Engineer: The site on our target, a bacterial PqqD family protein, mixes hydrophobic side chains with charged and polar ones, largely on helices. How does a nanobody cover the greasy parts without leaving polar groups buried and unpaired?

The target sequence is: MVAFADRVAVPSHVLVRVLDGESVFLNLETERYFGLDETGTRMWQLLTSLPSIDAVYQQLLAEYEVDADLLRMNLEDLLQRLVTNGLLHVTPNNSGTPPAV

The starting nanobody is: EVQLVESGGGVVQPGGSLRLSCAASGFTIEDYILYWYRQAAGIERELIASIGSFGGTLYVDSVKGRFTISRDNSENTMYLQMNSLRAEDTGLYYCAADRWTSFYKPEYWGQGTLVTVSS

Structure prediction before any mutation:
């Protein structure tokens, strides 16, 4: 289970290439490929650039016209798939309020 | 060739039960989010339940507590157990699958199976 106050990091053994809004991941330790479509790639880009998963969730709600519960389920499913495939690691945040804006 | 095939529809009295199946071929469902939609006559198709690739479920209020979605990755099949059926549950039931997080346009659709609840 992933806490939305946490953040994520990309392991050093993961290579990512984004092309035409889609992405391909290669896990060098498992030698397996994983791909994301445009929406999944956007989620990943936000996950790797924002300070917490909750910030990602809030940003996605602003970007897409989608039911909040459906978005939450889809984000959680994607996160778990990326972690299970060794493509992300979940990192507890030490604190505190995310930046306002 | 990718296919989703629903089965298990039929005629049932109010209060009765049915179990729908959705068998996938041409792909494995392991990495897919799966959905059940229904469409009553003259109404747009509506999402009623979904199940994530790790088993998380979502139900709309009108079916919560009465319907149970499940998946069996080893049989490449999704199920919808429908209990305490009501006349308003009558409609064409579709399964759908989406590998990515496309939210409202699932990638694959079945042809539908008809459920009729009448006394």
């Amino acid at each position: 289970m992933v806490a939305f106050a946490d953040r994520v990091a990309v392991p050093s053994h993961v290579l990512v290439r984004v092309l035409d809004g889609e992405s391909v991941f290669l896990n060098l330790e498992t030698e397996r490929y994983f791909g994301l479509d445009e929406t999944g790639t956007r989620m990943w880009q936000l996950l790797t650039s924002l300070p917490s998963i909750d910030a990602v969730y809030q940003q996605l709600l602003a970007e897409y016209e989608v039911d909040a519960d459906l978005l939450r389920m889809n984000l959680e499913d994607l996160l778990q798939r990326l972690v299970t495939n060794g493509l992300l690691h979940v990192t507890p945040n030490n604190s505190g309020t995310p930046p306002a804006v | 060739e990718v296919q989703l095939v629903e089965s298990g529809g039929g005629v049932v009295q109010p209060g009765g039960s049915l179990r729908l199946s959705c068998a996938a071929s041409g792909f494995t469902i392991e990495d897919y989010i799966l959905y059940w939609y229904r469409q009553a006559a003259g109404i747009e198709r509506e999402l009623i339940a979904s199940i994530g690739s790790f088993g998380g479920t979502l139900y709309v209020d009108s079916v919560k507590g009465r319907f149970t979605i499940s998946r069996d990755n080893s049989e490449n099949t999704m199920y919808l157990q429908m209990n305490s059926l009501r006349a308003e549950d009558t409609g064409l039931y579709y399964c759908a699958a989406d590998r990515w997080t496309s939210f409202y346009k699932p990638e694959y659709w079945g042809q539908g199976t008809l459920v009729t609840v009448s006394s």

Analyst: We can compare substitutions one round at a time, each against the best design so far, which we call the template. All the structures and outcomes come from computation, and none is measured. Numbering runs sequentially along each chain and follows no antibody scheme.

Engineer: Tell me plainly whether E30D, in the binder's CDR1, helps or harms binding.

Analyst: Neither, really, in the prediction. Both glutamate and the shorter aspartate lack a steady target contact. CDR3 picks up some packing elsewhere, without evident benefit, so the starting design remains the template.

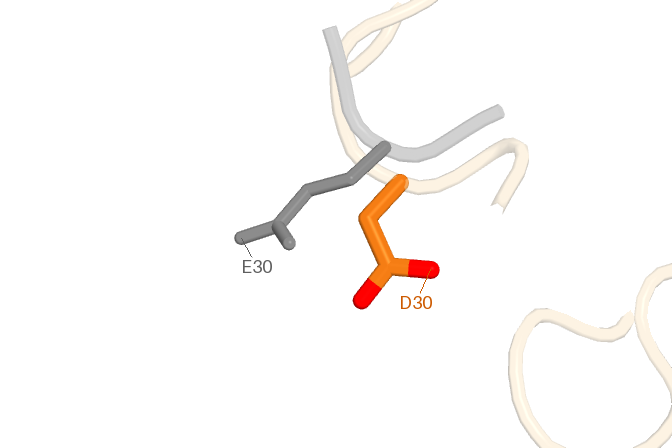
E30D, with the old side chain gray and the new one orange; target residues, blue in the close-ups, are too distant to appear here. Each close-up shows one of several predicted models, with close polar atoms joined by dashes; the text goes by what most predictions agree on, which may be fewer bonds.

Engineer: Should the F54G variant, in CDR2, bind worse than the template?

Analyst: Yes, it is predicted to bind worse. The phenylalanine rests against the target's helical Q80 and R81. With glycine there is no reliable model of the complex, so lost packing is only a likely explanation.

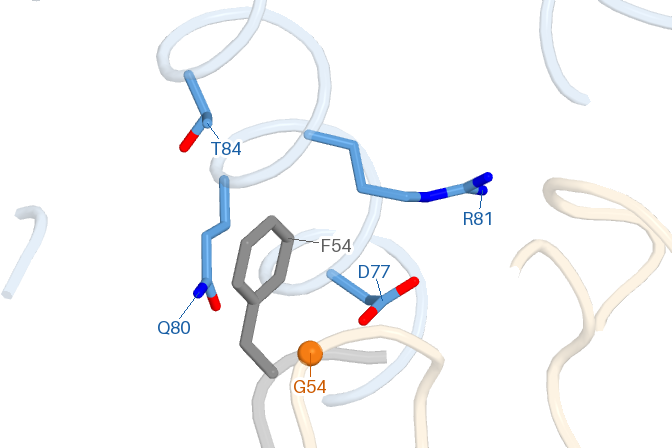
F54G beside target residues D77, Q80, R81 and T84.

Engineer: Would you expect Y104L, in CDR3, to help the binder engage the target?

Analyst: Yes, it should help. Tyrosine only grazes the target's E65, whereas leucine settles against its L70. Pairing aliphatic side chains probably buries hydrophobic surface more effectively. Y104L joins the template.

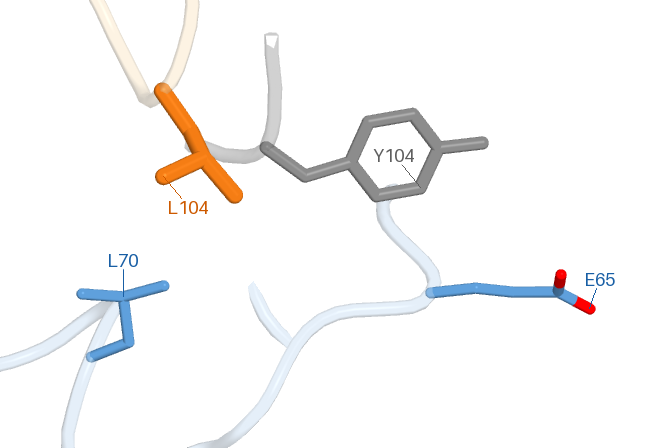
Y104L with target residues E65 and L70.

Engineer: Does S53R, in CDR2, help or harm?

Analyst: It harms predicted binding severely. Serine hydrogen-bonds to the target's D77 and R81, with a backbone bond to D77 as well. The arginine variant cannot be placed with confidence. Arginine might seem a natural partner for D77, but it probably lacks room and brings positive charge close to R81.

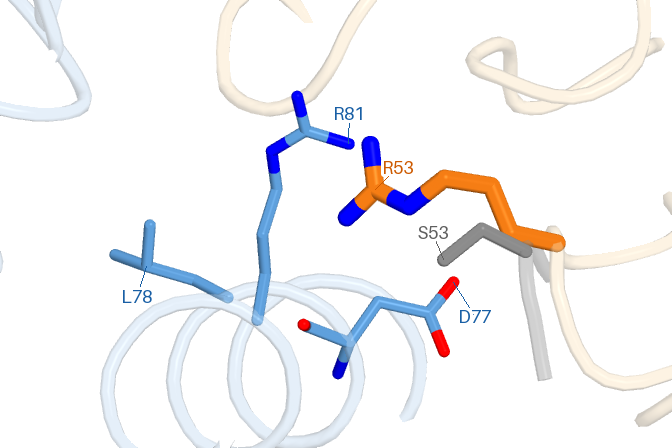
S53R near target residues D77, L78 and R81.

Engineer: We are deciding what to keep, so should I33T, in CDR1, bind worse than the template?

Analyst: Yes, far worse, by the prediction. Isoleucine lies against the target's D77, and threonine yields no dependable bound arrangement. Both branch at the beta carbon, which suggests that isoleucine's extra length and nonpolar surface matter.

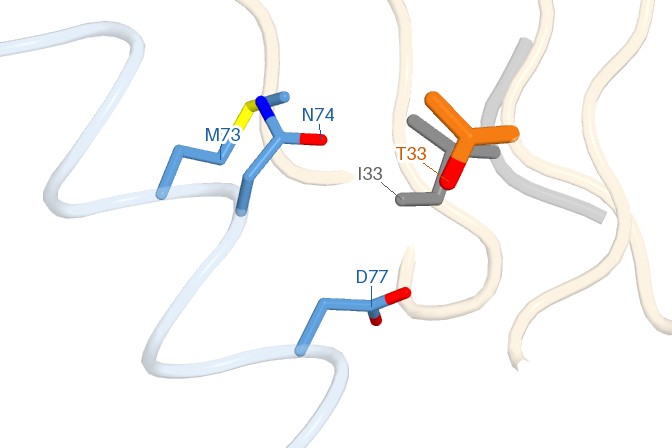
I33T with target residues M73, N74 and D77.

Engineer: Would T101E, in CDR3, help engagement?

Analyst: No, it should hinder it greatly. Threonine sits against the target's strand residues G35 and L36, and its backbone hydrogen-bonds to that of D37. Glutamate leaves the binder's placement uncertain. Such a close approach of backbones may not accommodate a long, charged side chain.

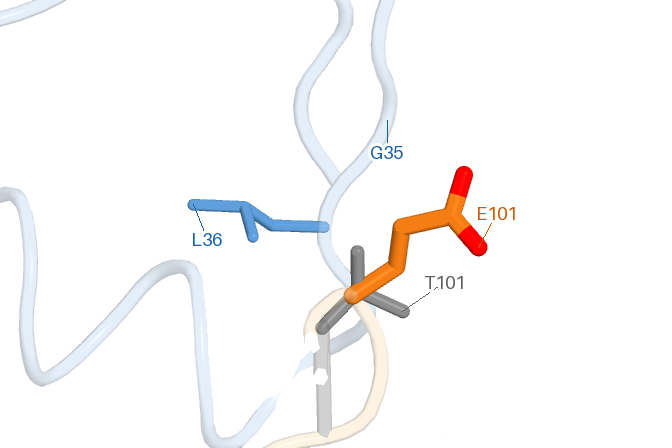
T101E beside target residues G35 and L36.

Engineer: Tell me whether L104V helps or harms.

Analyst: It harms modelled binding. Leucine reaches the target's L70, while the shorter valine merely brushes its T39. Binder T101 gains packing, but binder E30 and F103 lose backbone hydrogen bonds and W100 loses target L82. Hydrophobicity seems insufficient without reach, and L104 stays.

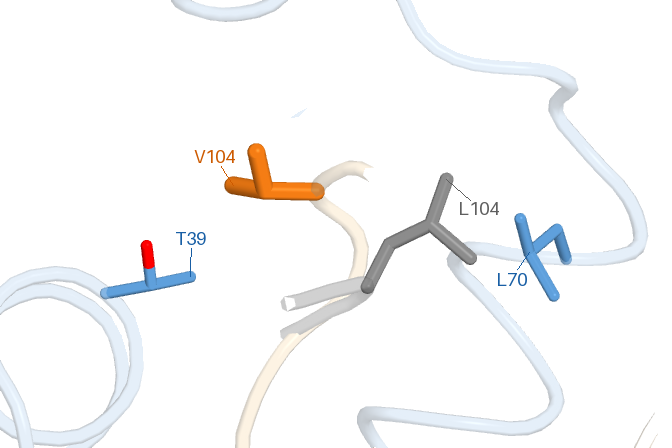
L104V with target residues T39 and L70.

Engineer: Should the T101V variant bind worse than the template?

Analyst: Yes, it is expected to bind far worse. Valine nearly matches threonine's shape, with a methyl replacing the hydroxyl, yet no trustworthy complex emerges. Threonine's packing against target G35 and L36 and its backbone bond to D37 do not explain this. The hydroxyl may have a role those contacts miss.

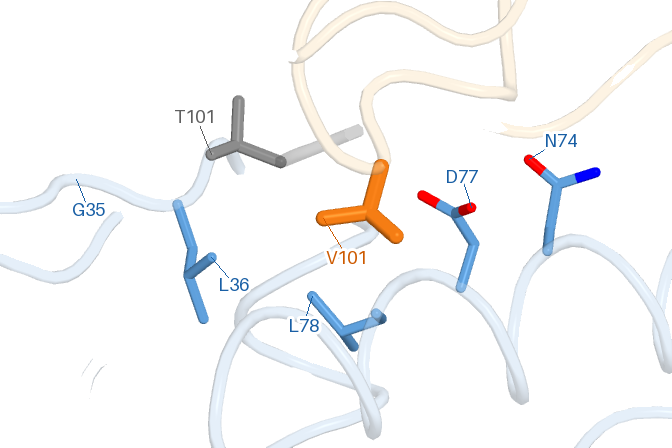
T101V laid onto the template's pose, with target residues G35, L36, N74, D77 and L78.

Engineer: Would you expect E30S to help?

Analyst: No, predicted engagement seems unaffected. In the current template, binder E30 hydrogen-bonds to target R81 through its backbone, and serine does the same. A backbone contact plausibly leaves the side chain free to vary. The template keeps E30.

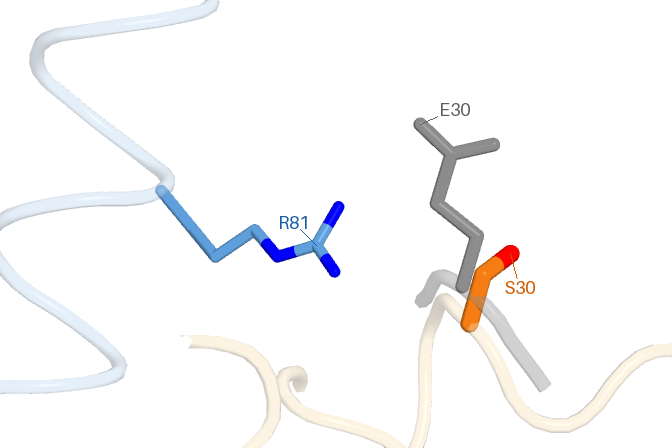
E30S next to target residue R81.

Engineer: Is F54N a help or a harm?

Analyst: A harm, as computed. The ring covers the target's Q80, R81 and T84, whereas asparagine only skims D77, Q80 and R81. Binder E30 also loses its bond to R81. Together with glycine, this suggests that the helix surface favors a broad, nonpolar partner.

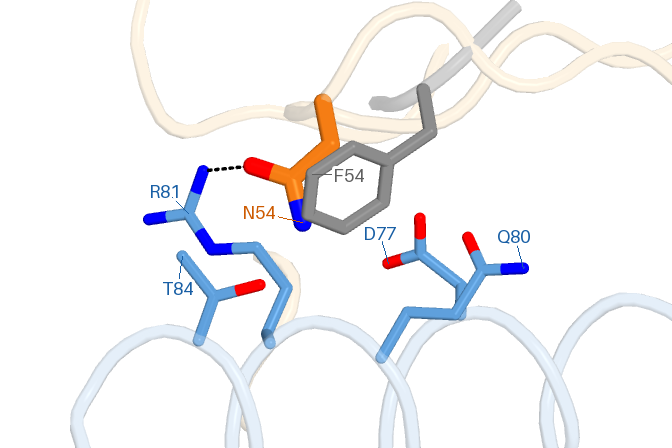
F54N with target residues D77, Q80, R81 and T84.

Engineer: For deciding what to keep, should T101S bind worse than the template?

Analyst: No, it should bind about the same. Serine gives up packing against target G35 but keeps L36 and the backbone bond to D37. Since glutamate and valine both fare badly, a small side chain bearing a hydroxyl appears to be what counts. T101 stays.

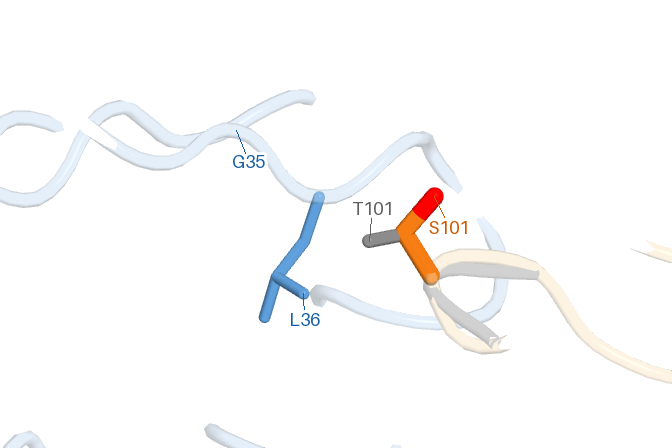
T101S beside target residues G35 and L36.

Engineer: Would L58Y, in CDR2, help the binder engage?

Analyst: Yes, it should. Leucine contacts the target's helical D69 and L70, and tyrosine keeps both while extending to loop residue D67. Binder F54 also gains a backbone hydrogen bond to target D77. A larger ring with a polar tip may suit this partly acidic, partly greasy patch. L58Y is carried forward.

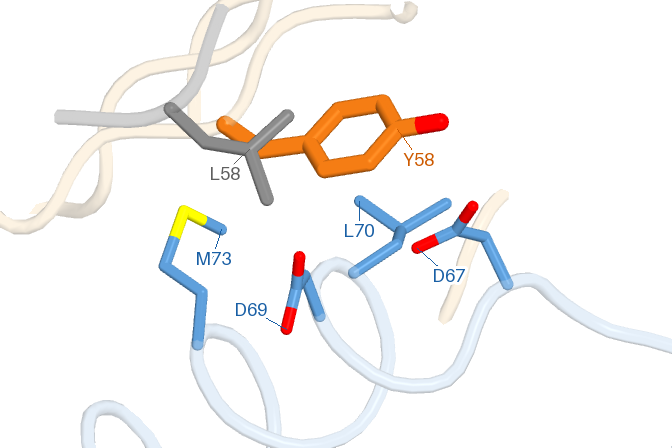
L58Y with target residues D67, D69, L70 and M73.

Engineer: Plainly, does D98H, in CDR3, help or harm?

Analyst: It helps predicted binding. Aspartate has no stable target partner, while histidine hydrogen-bonds to the target's N74. Removing a negative charge near an acidic site may contribute too. Other contacts shift: binder S102 trades packing for a hydrogen bond to target D37, binder F103 gains target T39 and L60 but loses V66, and binder D31 loses its salt bridge to target R81. The template takes on D98H.

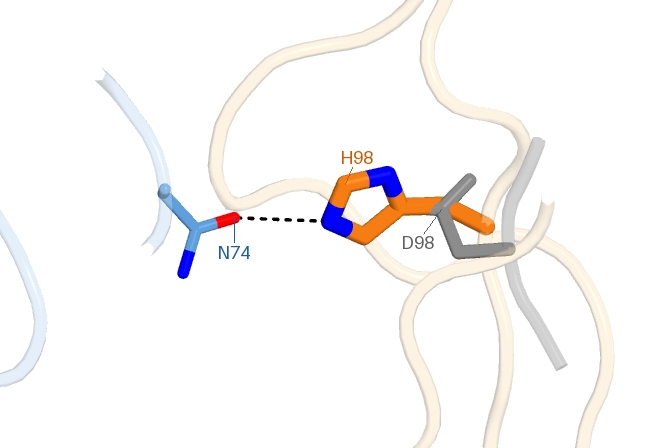
D98H next to target residue N74.

Engineer: Should T57I, in CDR2, bind worse than this template?

Analyst: No, about the same in the prediction. Threonine and isoleucine alike make only glancing contact with the target's M73, so the added hydrophobic surface probably goes unused. T57 remains.

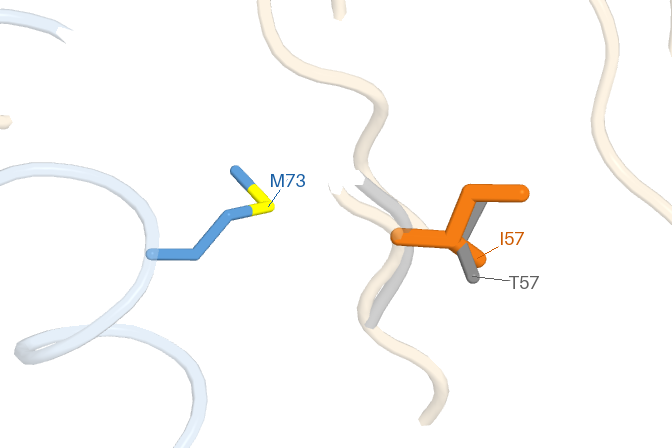
T57I near target residue M73.

Engineer: Would you expect S102D, in CDR3, to help engagement?

Analyst: No, it should hinder it badly. Serine hydrogen-bonds to the target's D37, whereas aspartate puts a negative charge beside that carboxylate. The salt bridge from binder K105 to target E38 also disappears. Repulsion likely outweighs the new contacts that binder F103 makes.

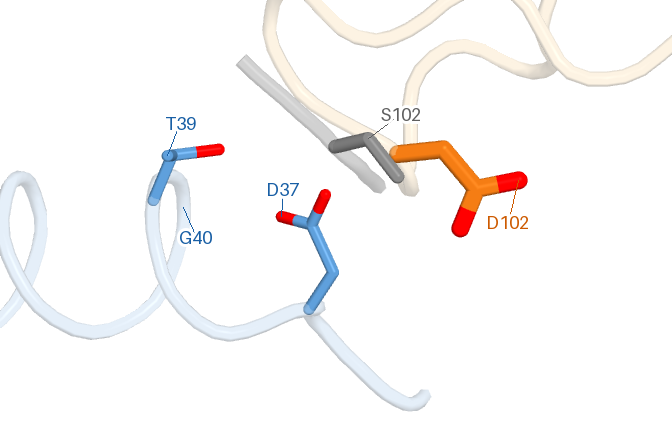
S102D with target residues D37, T39 and G40.

Engineer: Tell me whether S53T helps or harms.

Analyst: Neither, as modelled. Threonine preserves serine's hydrogen bonds to target D77 and R81 and adds packing against both, while binder D31 regains its salt bridge. The position apparently accepts an extra methyl, unlike arginine's bulk and charge, but added contacts need not mean a better design. S53 stays.

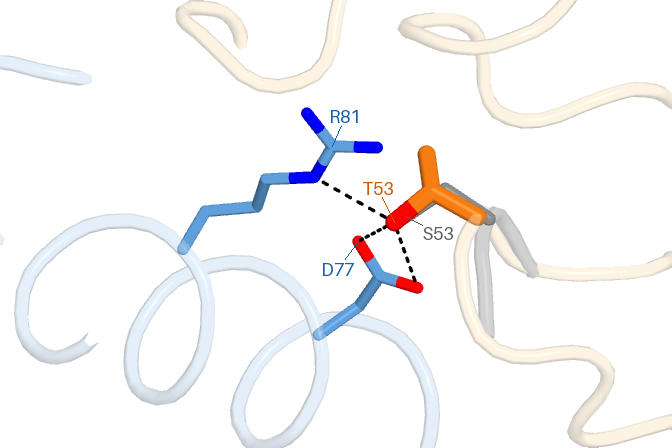
S53T beside target residues D77 and R81.

Engineer: Should the W100Y variant, in CDR3, bind worse than the template?

Analyst: Yes, it is predicted to be far worse. Tryptophan spans the target's strand residues F34 and L36 and its helical L78, R81 and L82. Tyrosine retains only L78 and R81, so a single ring seems too small to bridge strand and helix. Elsewhere in the binder, L104 gains packing, but L47 loses target L70 and F54 loses its backbone bond.

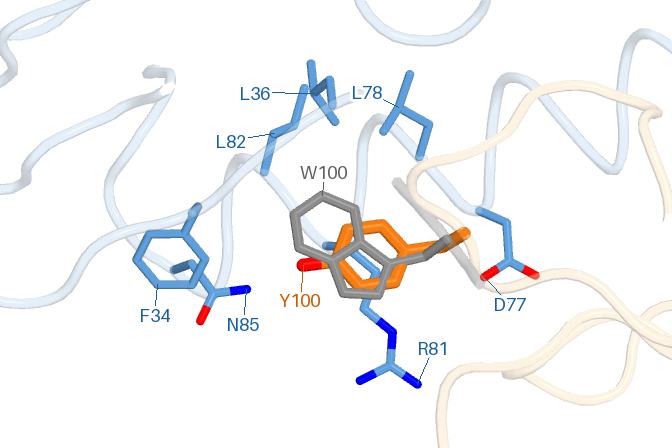
W100Y among target residues F34, L36, L78, R81 and L82.

Engineer: Would F103H, also in CDR3, help the binder engage?

Analyst: No, it should be a major hindrance. Phenylalanine nestles among the target's T39, M43, L60, Y64, L71, N74 and L75, a largely hydrophobic pocket. Histidine instead lies against D37, T39 and G40, hydrogen-bonding to D37 and the G40 backbone. Binder Y35, S102 and K105 also lose polar contacts. The new bonds probably cannot repay the cost of leaving that pocket.

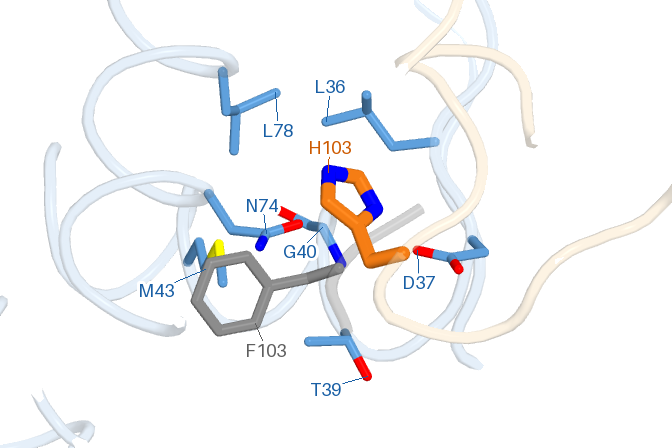
F103H with target residues D37, T39, G40, M43 and N74.

Engineer: Does G52Y, in CDR2, help or harm?

Analyst: Neither, really, by the prediction. Glycine scarcely meets the target's M73 and D77. Tyrosine presses against both and against N74, to which it also hydrogen-bonds. However, binder H98 loses its own bond to N74, binder W100 loses target L36, and binder F54 exchanges target R81 for M73. Gains and losses appear to cancel, so G52 stays.

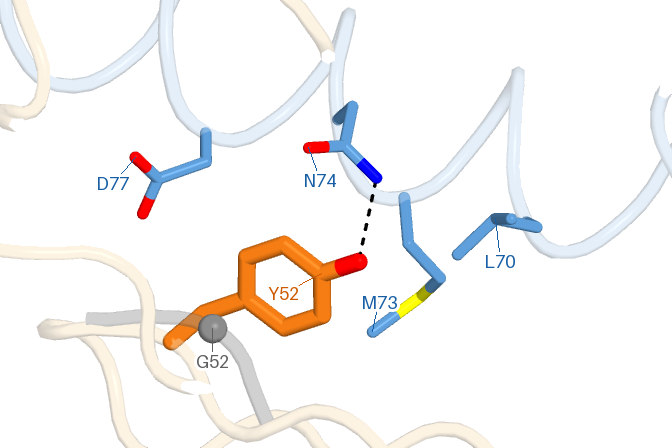
G52Y beside target residues L70, M73, N74 and D77.

Engineer: Which design ranks best overall?

Analyst: The one carrying Y104L, L58Y and D98H. It is predicted to bind far better than the start, and its interface is modelled with confidence.

Its sequence is: EVQLVESGGGVVQPGGSLRLSCAASGFTIEDYILYWYRQAAGIERELIASIGSFGGTYYVDSVKGRFTISRDNSENTMYLQMNSLRAEDTGLYYCAAHRWTSFLKPEYWGQGTLVTVSS

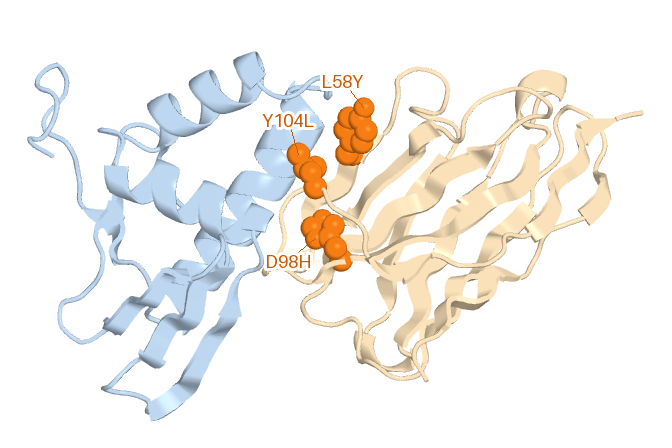
The whole final complex, with the target pale blue, the binder pale orange and the side chains that differ from the start as orange spheres.

Engineer: So what does this target want from a binder?

Analyst: The predictions favor large hydrophobic anchors in CDR3: tryptophan at 100 to span the target's strand and helix, and phenylalanine at 103 to fill the pocket around target M43, L60 and L71. They also favor leucine at 104 to reach target L70, tyrosine at 58 over target D67, D69 and L70, and the binder's I33 and F54 along the helix bearing target D77 and R81.

Between these, they favor well-matched polar groups: serine or threonine at binder positions 53 and 101, serine at 102 for target D37, and histidine at 98 for target N74. Binder positions 30, 52 and 57 tolerate the substitutions tried, without clear gain. The predictions argue against shrinking the hydrophobic contacts or making them polar, replacing the small hydroxyl residues with long charged ones, removing the hydroxyl at 101, and placing an acid beside the target's D37.